# Nanobody design against a Terrabacteria ASCH domain-containing protein

A loop tyrosine marks the site on this target, an ASCH domain-containing protein from the Terrabacteria group. Nearby runs a lysine-rich strand with backbone available for hydrogen bonding. All structures here are computed, and the effect of each substitution is inferred from the predicted interface rather than measured.

Target sequence: MKVLTLKQPWASLVANGYKVYEFRSWKTKYRGEILIHAGCGVDKEWLEKVKDYGIDFPKKKILCKVVLEDCIEIDDKLNKEILKLDKNVYGEKIRDGYAWKLGKVTKLEIEEKVNGQLGIWNYDVDK

Starting nanobody: QVQLQESGGGLVQPGGSLRLSCAASGTDFDSYIVGWYRQAPGKERELVASIGPGDILIYAESVEGRFTISRDNVKNTLYLQMNSLKPEDTAMYYCRDPESKSWGQGTQVTVSS

Predicted complex (target, then binder):
């Protein structure tokens, strides 16, 4: 199954519905279910902004699956939409590149610690 | 301050359906994450489904594809449509605002084989 690794707090923000756009400099043609994996990394300044959201920030763990609905080249219209969203999640910067639109979240109960990889990688969730 | 009233529970056979409702007074749902939780006897309360910011739907793996959460912001009512019910779905179901410290009385769902 396809997997995307994020640092915290980004992985937990996706898994709890706070973050619906993932930003990458590269596009993908993949659509469908993708696992969200929390890696070892932490963006400490951003974690501080969301620590009171009442959610956990585990590391080295598969948190959920989401639907990758779209991959949108970021333009002025999309930047204006994102600027209206939670600044603790998205900040206030103007972006280039691609916004990966994430949809429905299914929370997973996988206790195994898992090391991450760059890009979209594969994890055997057998079962 | 917020008063939540769950309803719609009952006894149903496996494979059956129920629709739960949660009426809220004193606060609009539209700005908050709100959801359904359940607690079976002898178990911890667990998330069943919630609606987060941007109307993102979140489901527990055990109910994904069978349950559908929705809300009506005009009526200030949260719904849980439960299809293909299984005996393991038997629990007391609660509607909750994340900021609430108290749980209501809930509504009992019993799926007997």

Numbering is sequential along each chain, not by an antibody scheme. Initially, binder Ile33 (CDR1) and Pro53 (CDR2) rest against target Tyr18. Binder Leu57 and Tyr59 (CDR2) pair with the target backbone at Val105 and Lys107, and framework Glu61 and Glu64 extend the interface. Each variant is made from and compared with the reference, the best design so far. Substitutions are always in the binder.

1. P53T/I56L/L57S changes three CDR2 residues: Pro53 lies on target Tyr18, Ile56 covers target Gly17, Val20 and Gly103, and Leu57 pairs with the backbone of target Val105. Computed binding drops sharply. No reliable pose emerges, so the cause is uncertain, though losing proline's rigidity while reshaping nearby side chains may unsettle the loop.

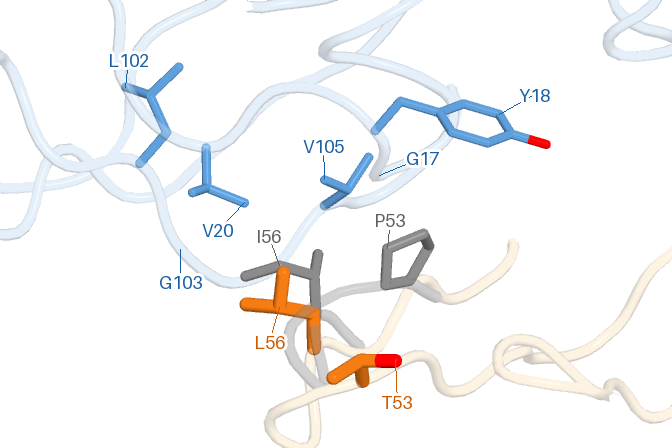
I56L and P53T overlaid on the earlier pose, with old side chains gray, new ones orange and target residues, including Gly17, Tyr18 and Val20, blue. Throughout, dashed lines are the polar contacts of just the one model drawn; the description keeps to bonds found in a majority of the models.

2. G54L/P98D replaces a CDR2 glycine and a CDR3 proline, neither in steady contact with the target. The variant is a far better predicted binder and becomes the reference. Leu54 packs against target Val20 and Tyr21, Asp98 hydrogen-bonds to target Tyr18, and binder Ile56 now reaches target Val105. Both nonpolar burial and the new polar bond plausibly help, but their shares cannot be separated.

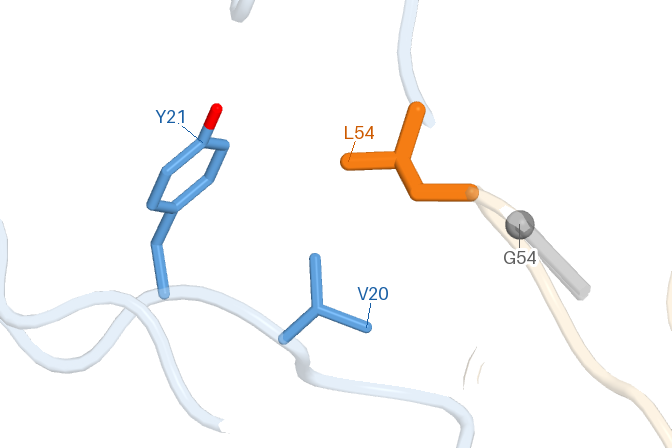
G54L with target Val20 and Tyr21.

3. L54I/L57Q/I58Y alters Leu54 on target Val20 and Tyr21, backbone-paired Leu57, and Ile58, which sits among target Gly17, Val105 and Lys107. It scores far below the reference. The nanobody cannot be placed confidently; one possibility is that tyrosine is too bulky for position 58.

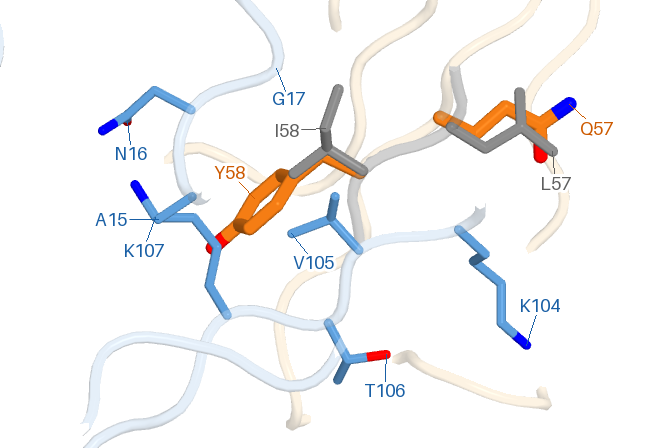
I58Y and L57Q overlaid on the earlier pose, near target Asn16, Gly17, Val105 and Lys107.

4. I33A/L54E/Y59F changes the side chains lying on target Tyr18, on Val20 and Tyr21, and on Lys104, respectively. The set is predicted to be severely damaging. Ala33 loses target Tyr18 and Glu54 retains only target Val20, while Phe59 preserves the tyrosine's packing and backbone bonds. Reduced nonpolar contact at positions 33 and 54 is the likelier cause.

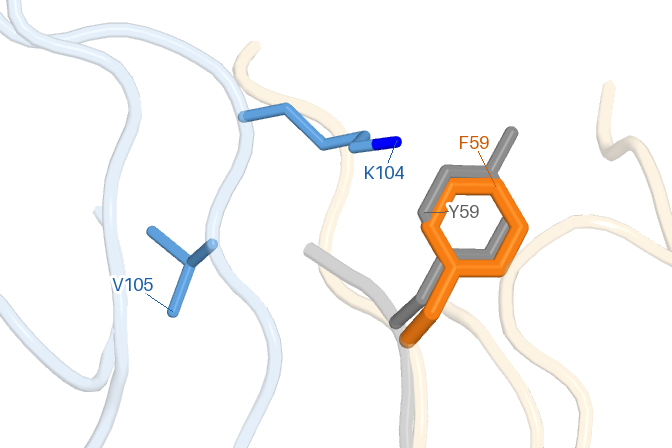
Y59F with target Lys104 and Val105.

5. G52N/P53I/I58M replaces Gly52 and Pro53, which graze the target loop around Gly17, and Ile58, which bridges that loop and the strand. Computed binding falls steeply. Without a dependable pose, crowding at position 52 and a more flexible side chain at 58 are only candidate explanations.

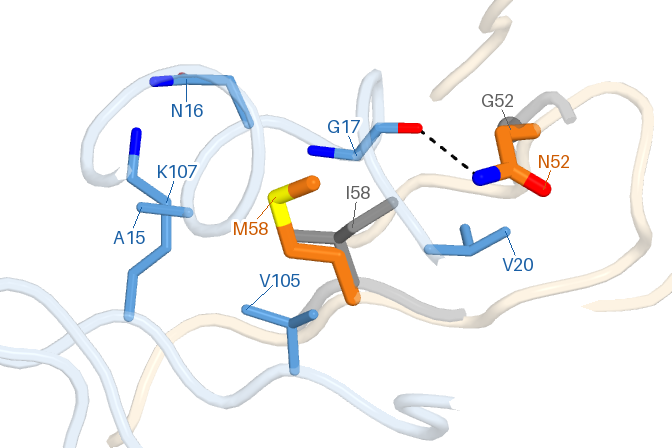
I58M and G52N near target Asn16, Gly17, Val105 and Lys107.

6. F29L/G52A changes Phe29, which has no steady target contact, and Gly52, which skims target Gly17. The result is a poorer predicted binder. Ala52 settles on target Gly17, while binder Ile56 loses target Gly17 and Val105. The added methyl may compete with Ile56 for room, or Leu29 may alter the shape of CDR1.

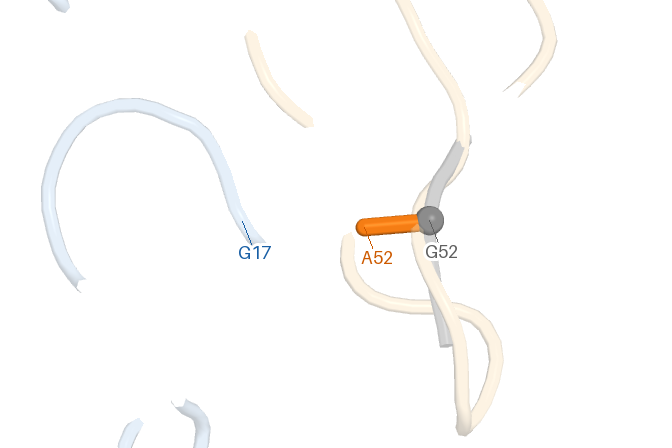
G52A with target Gly17.

7. G52A/P53F enlarges neighbors that lightly touch target Gly17 and, for Pro53, target Tyr18 and Val20. This variant scores far below the reference and has no convincing pose. Adding bulk at both positions may distort CDR2 in this background.

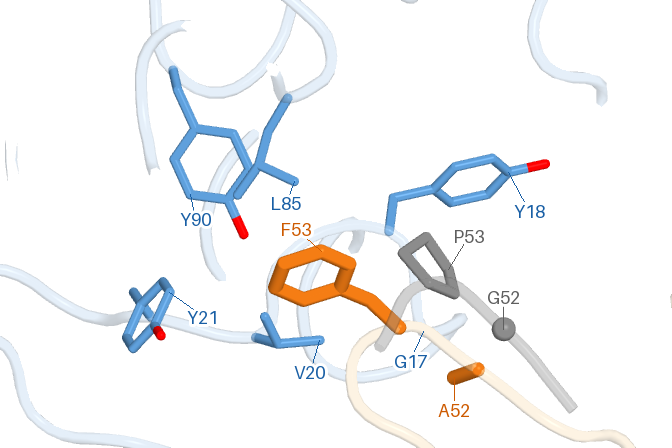
P53F and G52A overlaid on the earlier pose, near target Gly17, Tyr18, Val20 and Tyr21.

8. V34S/P53F changes Val34, which makes no steady target contact, and Pro53 at the edge of the target's Tyr18 loop. Computed binding goes down heavily. The placement is too uncertain for contacts to explain this, although serine could weaken the nanobody's internal packing.

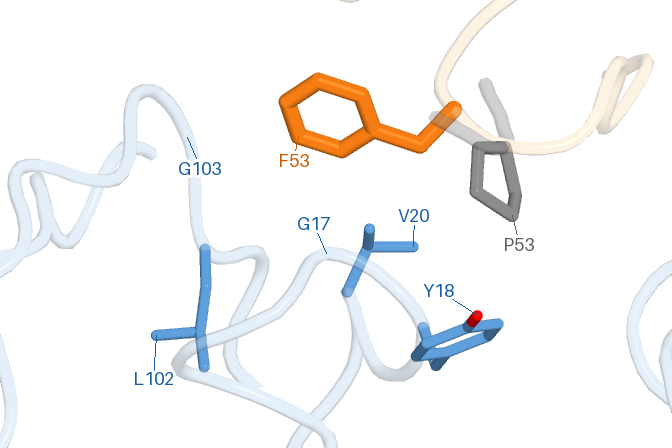
P53F near target Gly17, Tyr18 and Val20.

9. Y32R/I58L/Y59W replaces Tyr32, which brushes target Asp86, Ile58 on target Gly17, Val105 and Lys107, and Tyr59 on target Lys104. The set is predicted to be tolerated, scoring about level, and the reference stays. Leu58 trades target Gly17 for Asn16, Trp59 keeps the packing and backbone bonds, and binder Glu64 moves its salt bridge from target Lys104 to Lys65. Preserved strand pairing probably explains the tolerance.

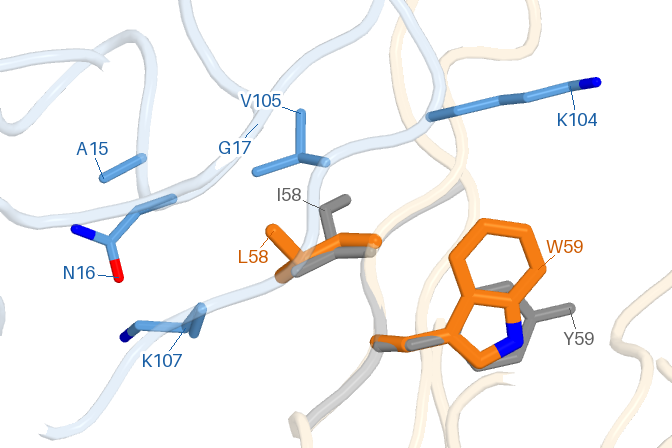
I58L and Y59W near target Asn16, Lys104, Val105 and Lys107.

10. D28L/G52A/I56V changes Asp28, which lacks steady target contact, Gly52 beside target Gly17, and Ile56 on target Gly17, Val20, Gly103 and Val105. Computed binding goes up, making this the reference. Ala52 and binder Ile33 now pack against target Gly17, while Val56 keeps target Val20 and Gly103. The shorter valine may leave room for the alanine that variant 6 lacked, though Leu28 could also contribute.

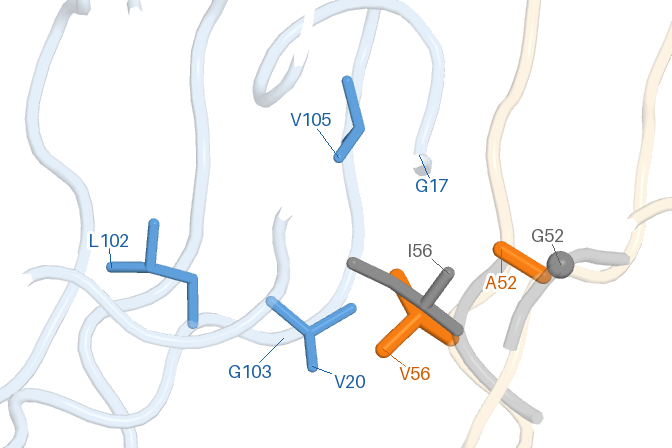
I56V and G52A near target Gly17, Val20 and Gly103.

11. I33S/A52M/L54R replaces Ile33 on target Gly17 and Tyr18, Ala52 on target Gly17, and Leu54 on target Val20, Tyr21 and Lys101. It is a much poorer predicted binder. Ser33 loses contact, Met52 extends to target Tyr18, Arg54 shifts to target Leu85, and binder Asp98 loses its hydrogen bond. As in variant 4, shrinking position 33 and charging position 54 probably removes useful nonpolar packing.

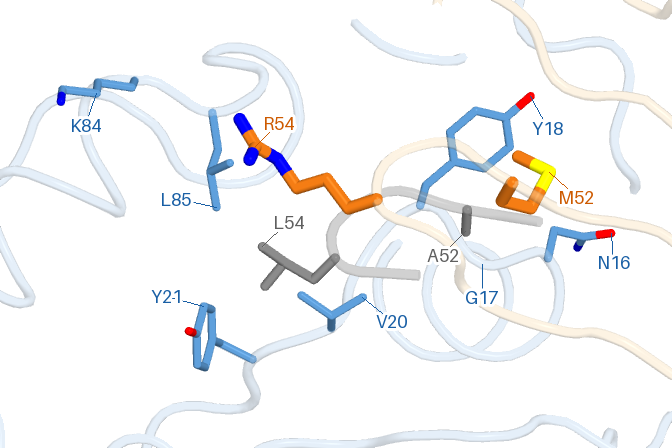
L54R and A52M near target Gly17, Tyr18, Val20 and Leu85.

12. S31E/P53F changes Ser31, with no steady target contact, and Pro53, which now grazes target Gly17 and Val20. The pair is predicted to be strongly damaging. No trustworthy pose is available to show why.

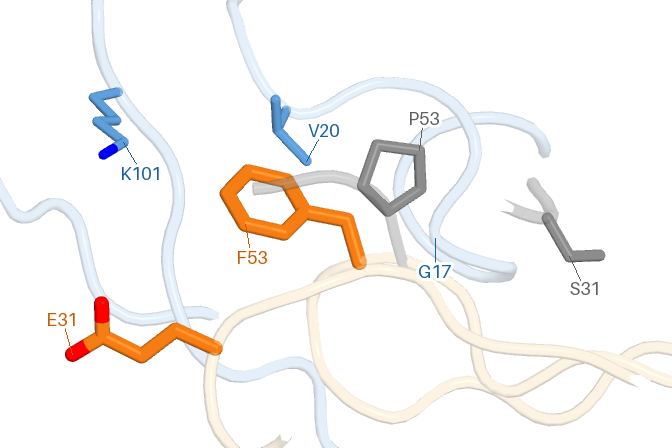
P53F and S31E with target Gly17, Val20 and Lys101.

13. P53F/I58P/D98S replaces lightly engaged Pro53, Ile58 on target Gly17, Val105 and Lys107, and Asp98, the hydrogen-bond partner of target Tyr18. Computed binding falls far below that of the reference. The pose is unresolved, but proline suits strands poorly and could disrupt the backbone pairing on either side of position 58.

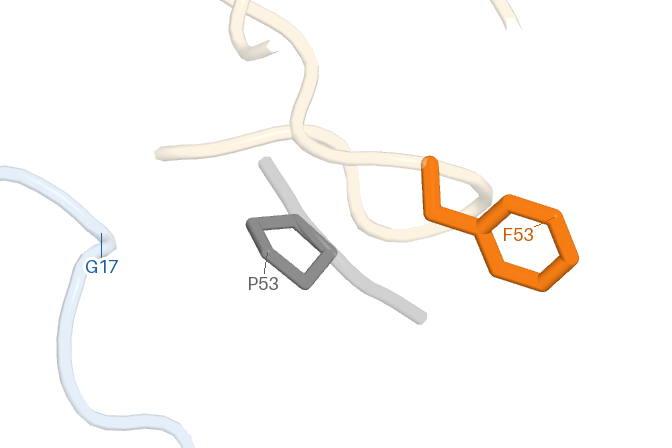
P53F overlaid on the earlier pose, with target Gly17.

14. P53F/S100T alters Pro53, near target Gly17 and Val20, and CDR3 Ser100, which has no steady target contact. The variant scores far below the reference. Phe53 lies against target Tyr18, binder Ile33 and Ile58 lose target Gly17, and Ile58 gains target Asn16. These modest shifts do not explain so large a drop.

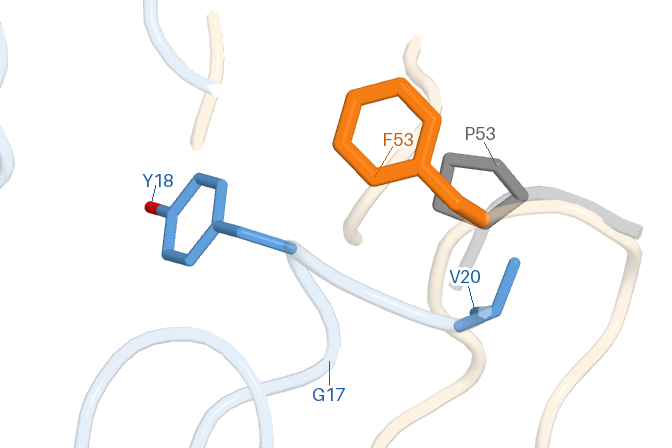
P53F with target Gly17, Tyr18 and Val20.

15. L57I/I58M/D98E makes conservative changes to Leu57 and Ile58, both at target Val105, and to Asp98 at target Tyr18. The outcome is a far poorer predicted binder, with no reliable placement. Met58 also appears in variant 5, which suggests a poor fit, but neither variant isolates it.

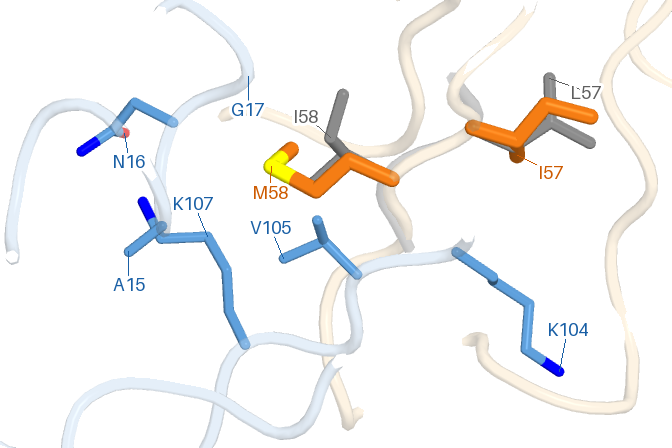
I58M and L57I near target Asn16, Gly17, Val105 and Lys107.

16. D30S/P53F/E99K replaces Pro53, still skimming target Gly17 and Val20, and two acidic residues without steady target contacts. The combination is predicted to be advantageous and becomes the reference. Phe53 packs against target Tyr18, with the same neighboring shifts as in variant 14, and binder Asp98 loses its hydrogen bond. Contacts do not explain the opposite outcomes; Ser30 and Lys99 may act through overall charge or loop shape.

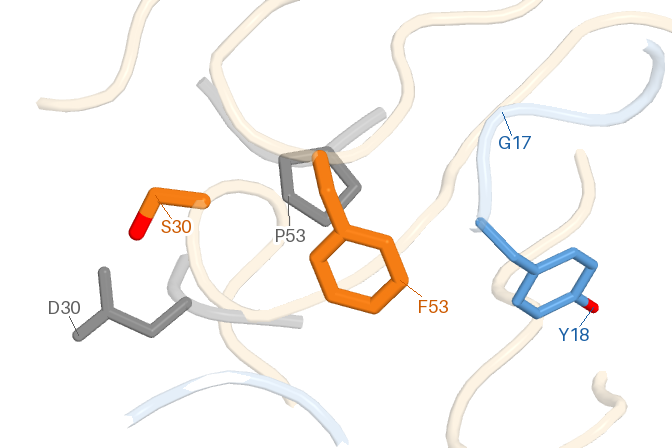
P53F and D30S with target Gly17 and Tyr18.

Variant 16 is the best design overall, a far better predicted binder than the start, with a confidently modelled interface. It carries D28L/D30S/G52A/P53F/G54L/I56V/P98D/E99K.

Final sequence: QVQLQESGGGLVQPGGSLRLSCAASGTLFSSYIVGWYRQAPGKERELVASIAFLDVLIYAESVEGRFTISRDNVKNTLYLQMNSLKPEDTAMYYCRDDKSKSWGQGTQVTVSS

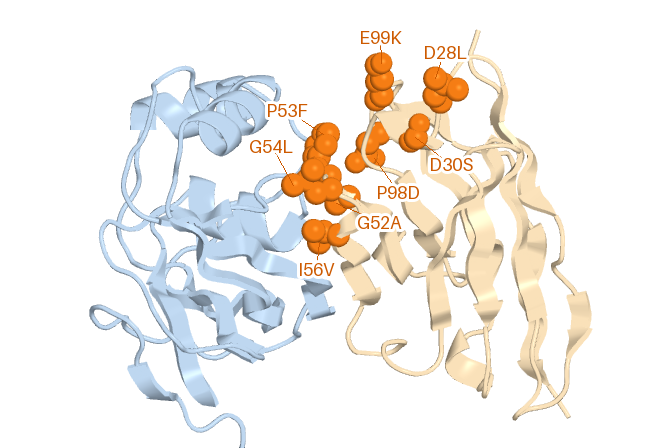
The final complex, with the target pale blue, the binder pale orange and side chains that differ from the start as orange spheres.

The predictions favor a binder that pairs with the target strand and covers the neighboring loop with nonpolar side chains. Binder positions 57, 59 and 61 supply backbone bonds to target Val105 and Lys107, while Glu64 forms a salt bridge with target Lys104. Position 59 accommodates tyrosine or tryptophan, and position 58 isoleucine or leucine. Over the loop, the favored arrangement places Ile33 on target Tyr18, Leu54 on target Val20 and Tyr21, and a small Ala52 on target Gly17 alongside Val56. Phe53 adds packing on target Tyr18 but is favored only in the company of Ser30 and Lys99. Asp98 is retained, although its hydrogen bond appears dispensable.

The predictions disfavor variants with a small residue at 33 and a charge at 54, anything larger than alanine at 52, or methionine, tyrosine or proline at 58, as well as those replacing Leu57. Because these substitutions all come in groups, each caution is an inference from combinations.